# Editing a nanobody against a DRTGG domain-containing protein

The target is a DRTGG domain-containing protein from Erysipelotrichaceae: MRADEITGAVHAVTLHTADAGWKEKEYSAAFATDLMSDALAMIQKSPESTVLITGLCNAQVLRTAEMLDVNLVIIVRGKHLSDLDLSIADEMNISLFSTDLTMYETCGILYEKGLHGI

The starting nanobody, numbered sequentially along the chain: QVQLVESGGGLVQAEGSLRLSCLVSGDYDEDVAMGWYRQAPGKQREFVARILGNGDTDYADSVRGRFTISKDNSKKTLYLQMGSLQPEDTAVYYCRLFQGKGYWGQGTQVTVSS

Modelled complex:
Amino acid sequence: MRADEITGAVHAVTLHTADAGWKEKEYSAAFATDLMSDALAMIQKSPESTVLITGLCNAQVLRTAEMLDVNLVIIVRGKHLSDLDLSIADEMNISLFSTDLTMYETCGILYEKGLHGI
Amino acid sequence: QVQLVESGGGLVQAEGSLRLSCLVSGDYDEDVAMGWYRQAPGKQREFVARILGNGDTDYADSVRGRFTISKDNSKKTLYLQMGSLQPEDTAVYYCRLFQGKGYWGQGTQVTVSS
């Protein structure tokens, strides 16, 4: 599933994008968690094609994505990162989005469209 | 390559108004967030305003209600309308694009005299 199909399906708002070409990147799985230690433990097999979905909205999300080499993050419930936290995103060429949907709604829409779990 | 060029700075009296422009050229995503930052002499660069791809805006508390950020995708231009200017608004103003490793302009000087 293409990044722009994913972000469009959940009506996401752009916070930061990777370089040109981010829209065409393909993703094969998603993982949803508010606990970054679980993301670190569970996202092992193809982090570059795994979407991280979280209600956590701080620098820890960015640092975890960097450690995993995850490049697409969707923050749920309409939360936005602070300016200081977005400065961290500049260091890592990452695509960050926010949706007004809840985690369950976001996961449900994407799962129904064929983006399954890890 | 992406380039950002600010313009519209200058000397203005207190309580005056000024409009900054930032022309964006190169390969960039129009949906990406853009913003304005400023740096006074001897201080760290600080956030002023941000506009998201959907048009949502965010402002520093010190400028909320006085400054308005907007963009015109057809002209590839970001704007900052500054009203009720005060001497503490004196700074170099920078335009930013929230894509890749971040892109910044060279800045435009705003000087507010009392």

All structures and binding effects here are computed rather than measured, and they may be mistaken.

## 1. L52G and Y103W

With L52G and Y103W, predicted binding is reduced. In the starting design, binder L52 in CDR2 rests against target V13, while Y103 in CDR3 grazes target D19. Glycine removes a hydrophobic contact and tryptophan adds bulk, but the complex cannot be modelled reliably, so neither edit can be singled out.

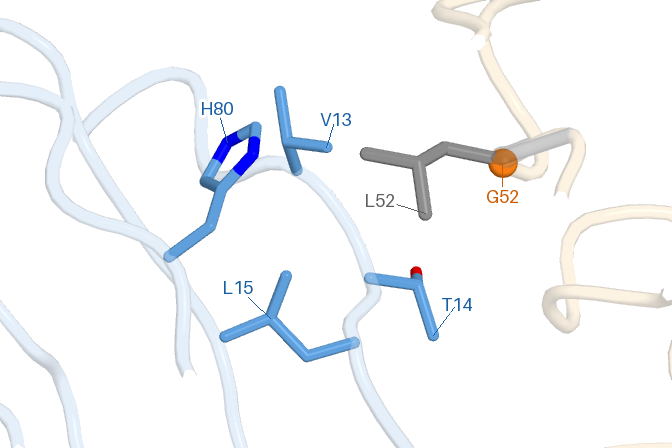
L52G near target V13, L15 and H80, overlaid on the earlier pose, with the old side chain gray, the new one orange and target residues blue. In every panel, a dashed line is a polar contact in that particular model; the text counts only contacts that most of the models share.

## 2. D31Y and R96Y

Predicted binding is reduced by D31Y with R96Y. Binder D31 in CDR1 only brushes target T14, but R96 in CDR3 forms salt bridges with target D83 and D90. Tyrosine cannot balance those charges, making R96Y the likelier cause, although no dependable pose emerges.

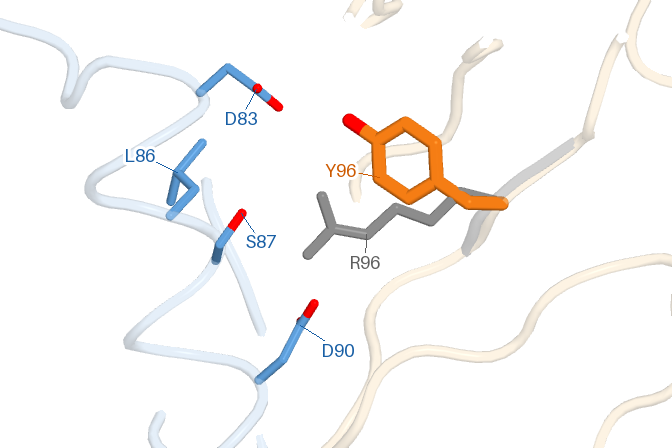
R96Y near target D83 and D90, overlaid on the earlier pose.

## 3. G100K and G102S

G100K and G102S, both in CDR3, leave predicted binding reduced. Binder G100 hydrogen-bonds through its backbone to target H16 and T17, and G102 sits just within reach of target D90. Side chains could crowd this close approach or restrict the loop, but the variant's placement is too uncertain to tell.

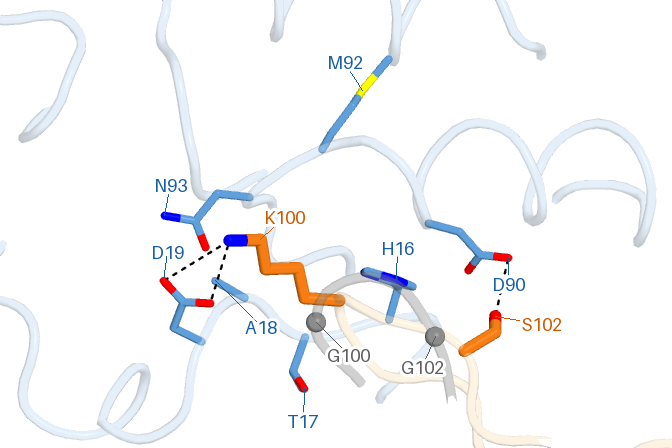
G100K and G102S with target H16, T17 and D90.

## 4. L52A and F98Y

For L52A with F98Y, predicted binding is reduced, and the pose is unresolved. Alanine shortens the binder side chain facing target V13. Binder F98 lies against target H16 and L86 and pairs its backbone with target T17. An added hydroxyl may fit poorly in that partly hydrophobic spot.

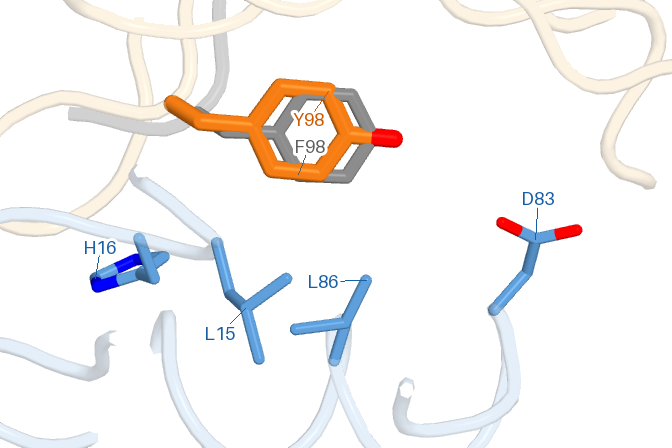
F98Y with target L15, H16 and L86.

## 5. D29S and G100N

Combining D29S and G100N gives reduced predicted binding. Binder D29 in CDR1 hydrogen-bonds to target W22 and forms a salt bridge with target K23. Serine gives up that charge, while asparagine replaces the glycine next to target T17. With no reliable model, either could be responsible.

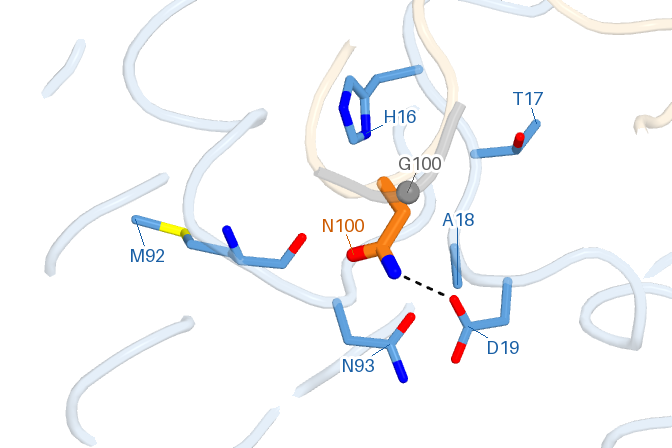
G100N with target H16, T17 and D19.

## 6. N54P and K101M

With N54P and K101M, predicted binding is reduced. Binder N54 in CDR2 touches target V13, and K101 in CDR3 makes only glancing contact with target D90. Proline may strain the CDR2 turn, and methionine removes a positive charge near an acidic patch. No settled pose is available to distinguish these explanations.

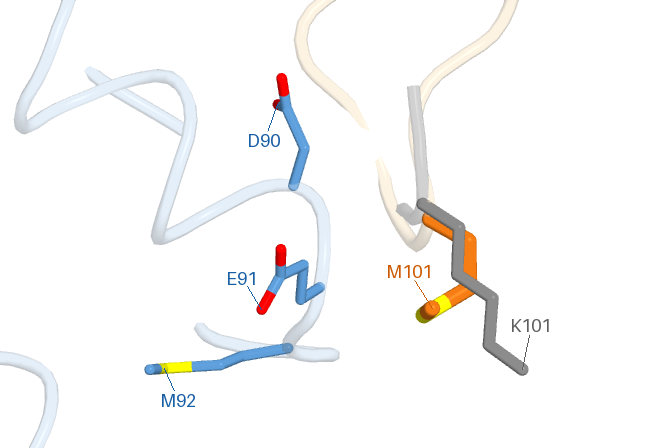
K101M with target D90, E91 and M92.

## 7. N54V and F98D

Predicted binding is reduced for N54V with F98D, and the docking is uncertain. Valine puts a branched side chain into the binder turn beside target V13. Aspartate replaces the ring lying on target H16 and L86 and brings negative charge near target D90, an unpromising exchange.

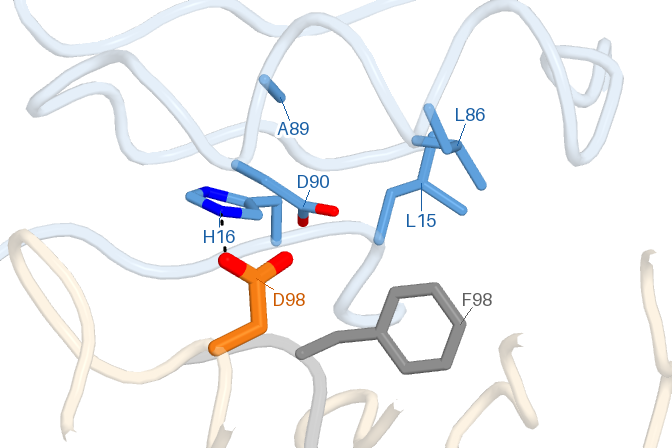
F98D with target H16, L86 and D90.

## 8. A33P and K101W

A33P with K101W leaves predicted binding greatly improved. In CDR1, binder A33 only skims target T14 and L15, whereas proline sits firmly against both and may stiffen the loop. In CDR3, tryptophan trades the lysine's marginal contact with target D90 for a broad one across target E91, M92 and N93. Binder Q99 also gains a hydrogen bond to target T17.

Both rings plausibly help by covering more surface, though their shares cannot be separated. This variant becomes the running best.

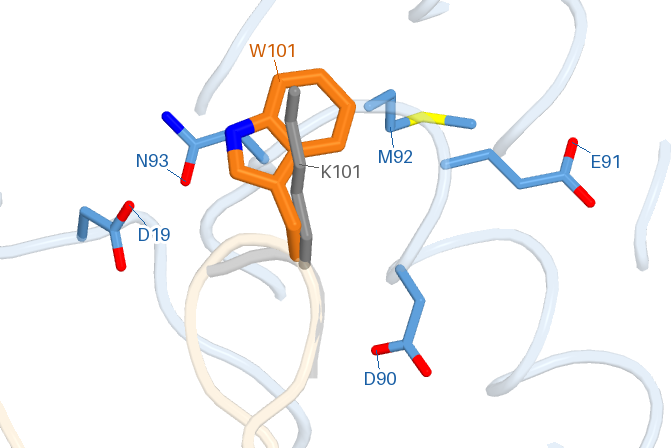
K101W with target D90, E91, M92 and N93.

## 9. P33A and W101R

With P33A and W101R, predicted binding is reduced against the running best. Alanine returns to a faint contact with target T14 and L15. Arginine hydrogen-bonds to the backbone of target E91 but loses the ring's spread over E91 to N93. Binder D31 gains a backbone hydrogen bond to target T14, while Q99 loses its bond to target T17. The new polar contacts apparently do not repay the lost packing.

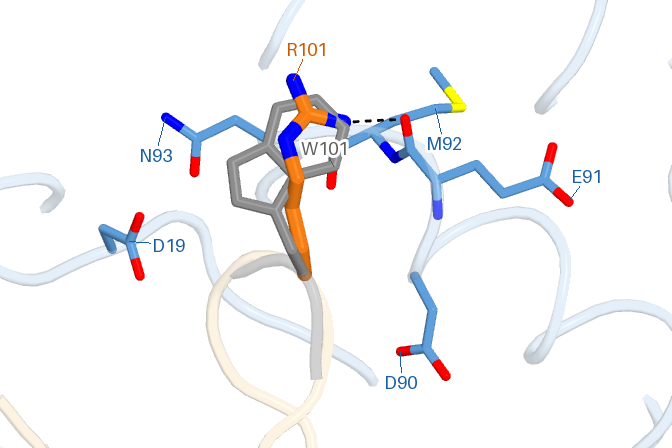
W101R with target E91, M92 and N93.

## 10. L52G and W101Y

Predicted binding is essentially unchanged by L52G with W101Y. Tyrosine covers target E91, M92 and N93 as tryptophan does, suggesting that either aromatic can serve. Glycine gives up the contact with target V13. Binder Q99 switches its hydrogen bond from target T17 to D19, and binder Y103 settles against that same aspartate. The leucine seems dispensable in this setting, but variant 8 remains the running best.

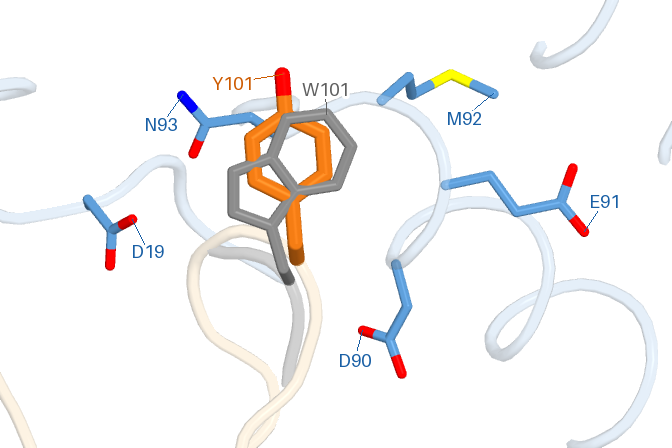
W101Y with target E91, M92 and N93.

## 11. D29R and G100V

D29R with G100V leaves predicted binding greatly reduced. Arginine puts a positive charge where binder D29 pairs with target K23, and valine adds a branched side chain where binder G100 meets the backbone of target T17. Repulsion and crowding are both plausible, but the model gives no trustworthy pose.

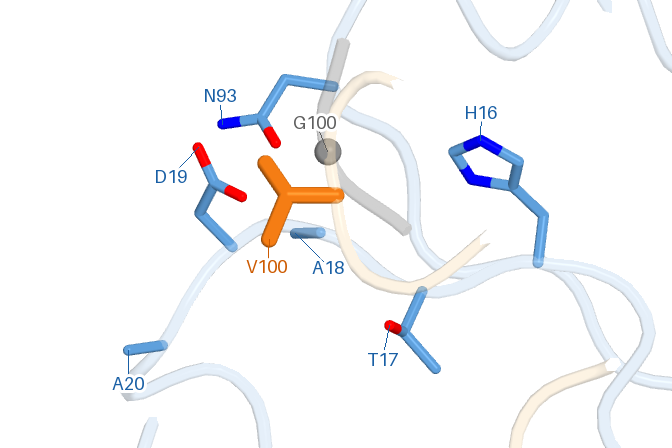
G100V near target H16, T17 and A18, overlaid on the earlier pose.

## 12. D29R and F98L

When D29R is paired with F98L, predicted binding is greatly reduced, again without a reliable pose. Leucine stays hydrophobic but lacks the flat face that binder F98 presents to target H16 and L86. The charge reversal beside target K23 is common to this variant and the previous one, which makes it suspect without isolating it.

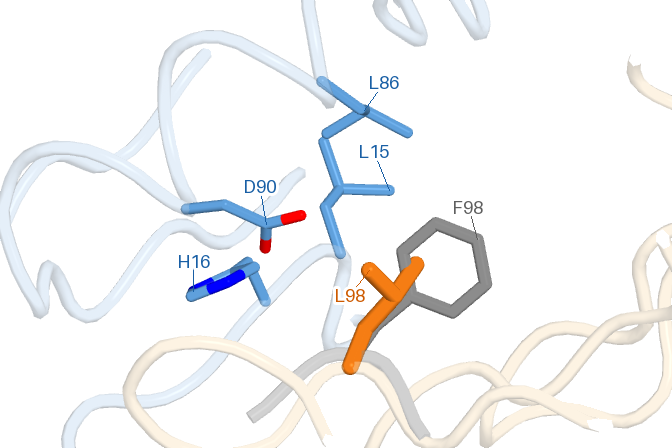
F98L near target H16 and L86, overlaid on the earlier pose.

## 13. N54M and G102H

For N54M with G102H, predicted binding is greatly reduced. The original binder residues touch target V13 and, faintly, target D90. Those modest contacts do not explain so large a loss, and the new pose is uncertain. Asparagine and glycine both favor turns, so their role may be to shape the loops.

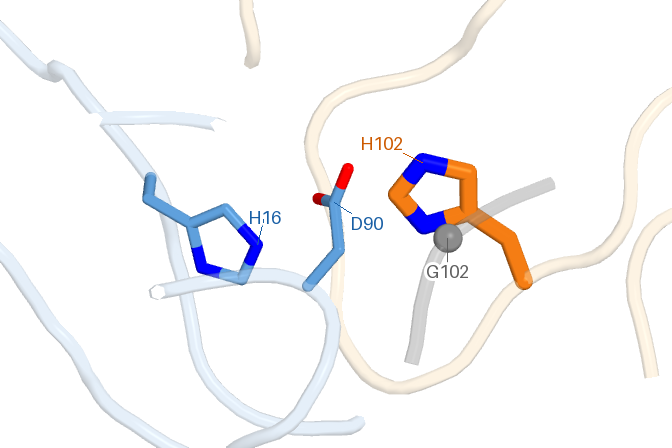
G102H with target H16 and D90.

## 14. L52Y

With L52Y alone, predicted binding is improved. Binder L52 reaches only target V13, while tyrosine keeps that contact and extends to target L15 and H80. A flat ring with a polar tip seems well suited to two aliphatic side chains bordered by a histidine. The gain comes despite binder Q99 losing its hydrogen bond to target T17. This is the new running best, carrying P33, Y52 and W101.

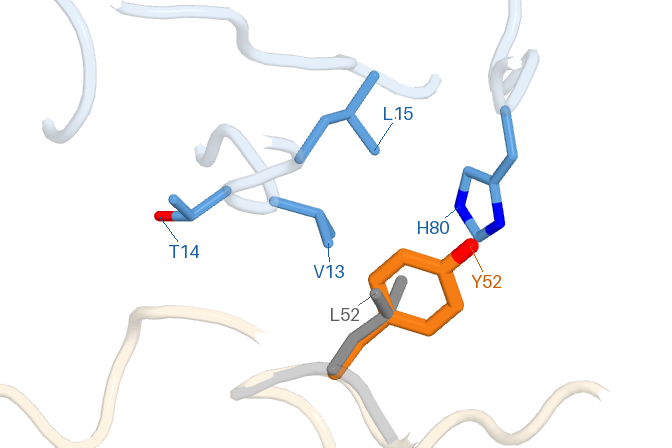
L52Y with target V13, L15 and H80.

## 15. Y52W

Y52W leaves predicted binding greatly reduced. Tryptophan still contacts target L15 and H80, but it leaves V13 and reaches L86 instead. Losing V13 is unlikely to be the whole reason, since glycine also loses it in variant 10 without a net cost. More probably, the larger ring fits awkwardly here.

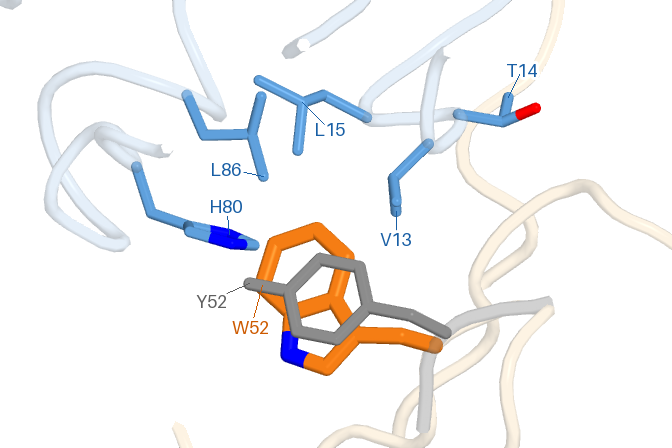
Y52W with target V13, L15, H80 and L86.

## 16. F98S and G100Q

Predicted binding is greatly reduced by F98S with G100Q. Serine only grazes target L15, H16 and T17, giving up the ring's packing and the backbone bond to T17. Glutamine keeps its own backbone bond to target T17 and loses the one to H16. It adds contacts with target A18, M92 and N93 and a hydrogen bond to the backbone of D19.

Elsewhere, binder R50 gains contact with target D83, and W101 a backbone bond to target D90. Binder V32, W101 and Y103 lose their links to target T17, N93 and D19, respectively. The added contacts seem a poor substitute for the original CDR3 fit.

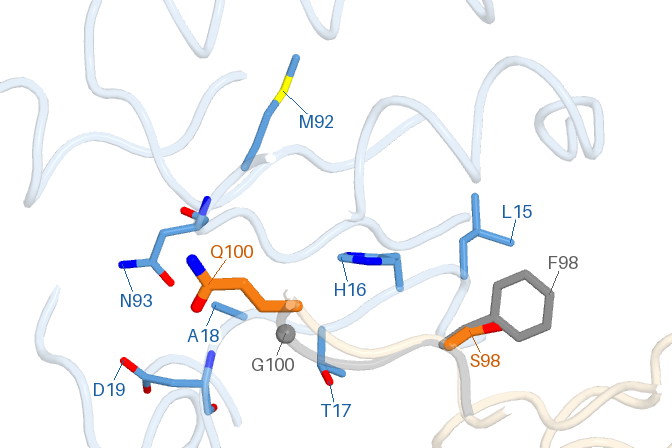
G100Q and F98S with target L15, H16, T17, A18 and D19.

## 17. D27Y and G53N

With D27Y and G53N, predicted binding is improved. Neither original binder residue holds a lasting contact with the target. Now Y27 in CDR1 leans on target A20, and N53 in CDR2 lies against target T14 and hydrogen-bonds to its backbone. Binder D29 also gains a hydrogen bond to target W22, D31 a salt bridge with target K23, and Q99 a bond to target T17.

The pair appears to extend the interface without sacrificing an anchor, though neither edit can take sole credit. Both join the running best.

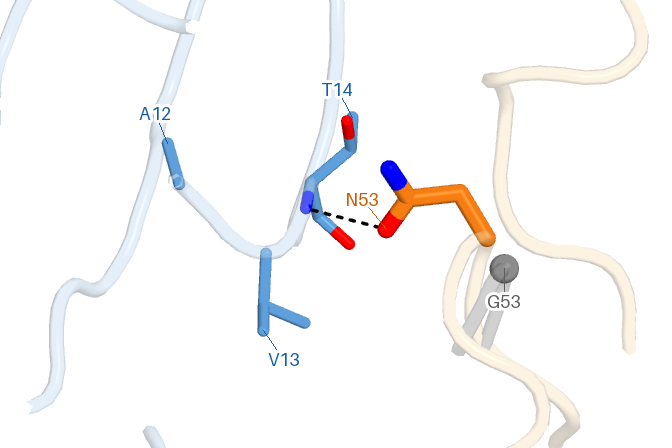
G53N with target A12, V13 and T14.

## 18. Y52F and G102P

Y52F with G102P gives greatly reduced predicted binding. Phenylalanine keeps target V13 and L15 but no longer reaches H80. Proline presses on target D90, which the glycine only brushes. Meanwhile binder V32 loses target T17, Q99 loses its bond to the backbone of target A18, and W101 loses target N93. Proline may be distorting CDR3, so the missing hydroxyl cannot be blamed alone.

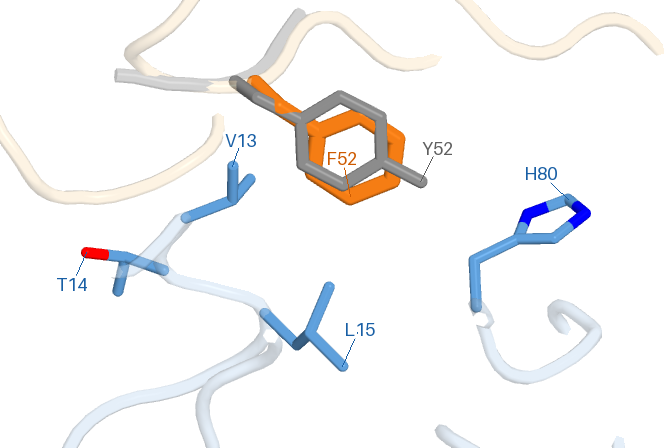
Y52F with target V13, L15 and H80.

## 19. P33K and G102D

For P33K with G102D, predicted binding is greatly reduced. Lysine replaces the binder's compact ring against target T14 and L15 with a long, charged chain, and aspartate places an acid near target D90. Both look unfavorable, although no credible pose is found to show how.

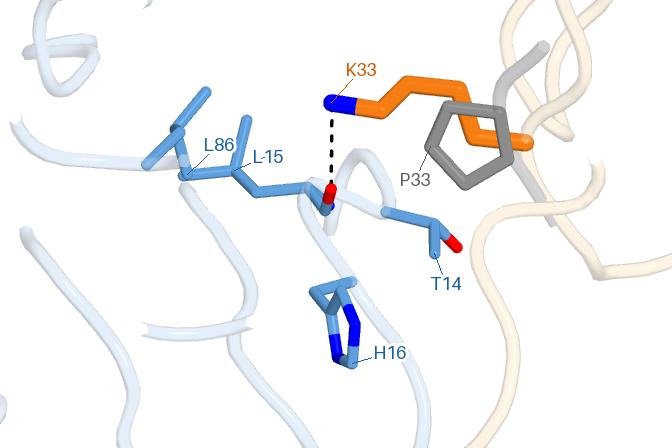
P33K with target T14, L15 and H16.

## What the predictions favor

The best design overall is variant 17, carrying D27Y, A33P, L52Y, G53N and K101W. Its predicted binding is greatly improved over the start, and its interface is modelled with confidence.

Its sequence is: QVQLVESGGGLVQAEGSLRLSCLVSGYYDEDVPMGWYRQAPGKQREFVARIYNNGDTDYADSVRGRFTISKDNSKKTLYLQMGSLQPEDTAVYYCRLFQGWGYWGQGTQVTVSS

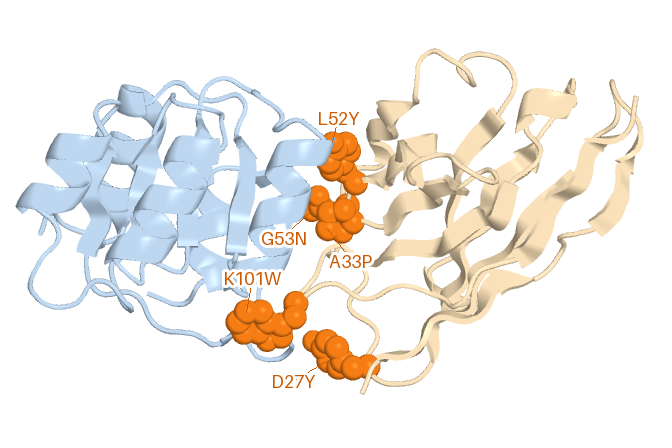
The final complex, with the target pale blue, the binder pale orange and the side chains that differ from the start as orange spheres.

The predictions favor a binder that follows the target from V13 to A20 with close packing and backbone hydrogen bonds. Binder P33 covers target T14 and L15, N53 bonds to the backbone of target T14, and F98 and G100 pair with the backbone of target T17. Tyrosine is the preferred residue at binder position 52, spanning target V13, L15 and H80. Position 101 suits tryptophan, or apparently tyrosine, across target E91 to N93, and Y27 adds a contact with target A20.

Complementary charges flank this surface. Binder D29 and D31 meet target K23, while R96 pairs with target D83 and D90. Target D83 also engages binder R50 and the framework residues Y37 and F47.

The clearest thing to avoid is tryptophan at binder position 52. The predictions also favor keeping the charges of D29 and R96, the ring of F98, the asparagine at 54 and the glycines at 100 and 102. Every variant that replaces one of these has reduced predicted binding, but each carries a second edit, so the case for any single position is less certain.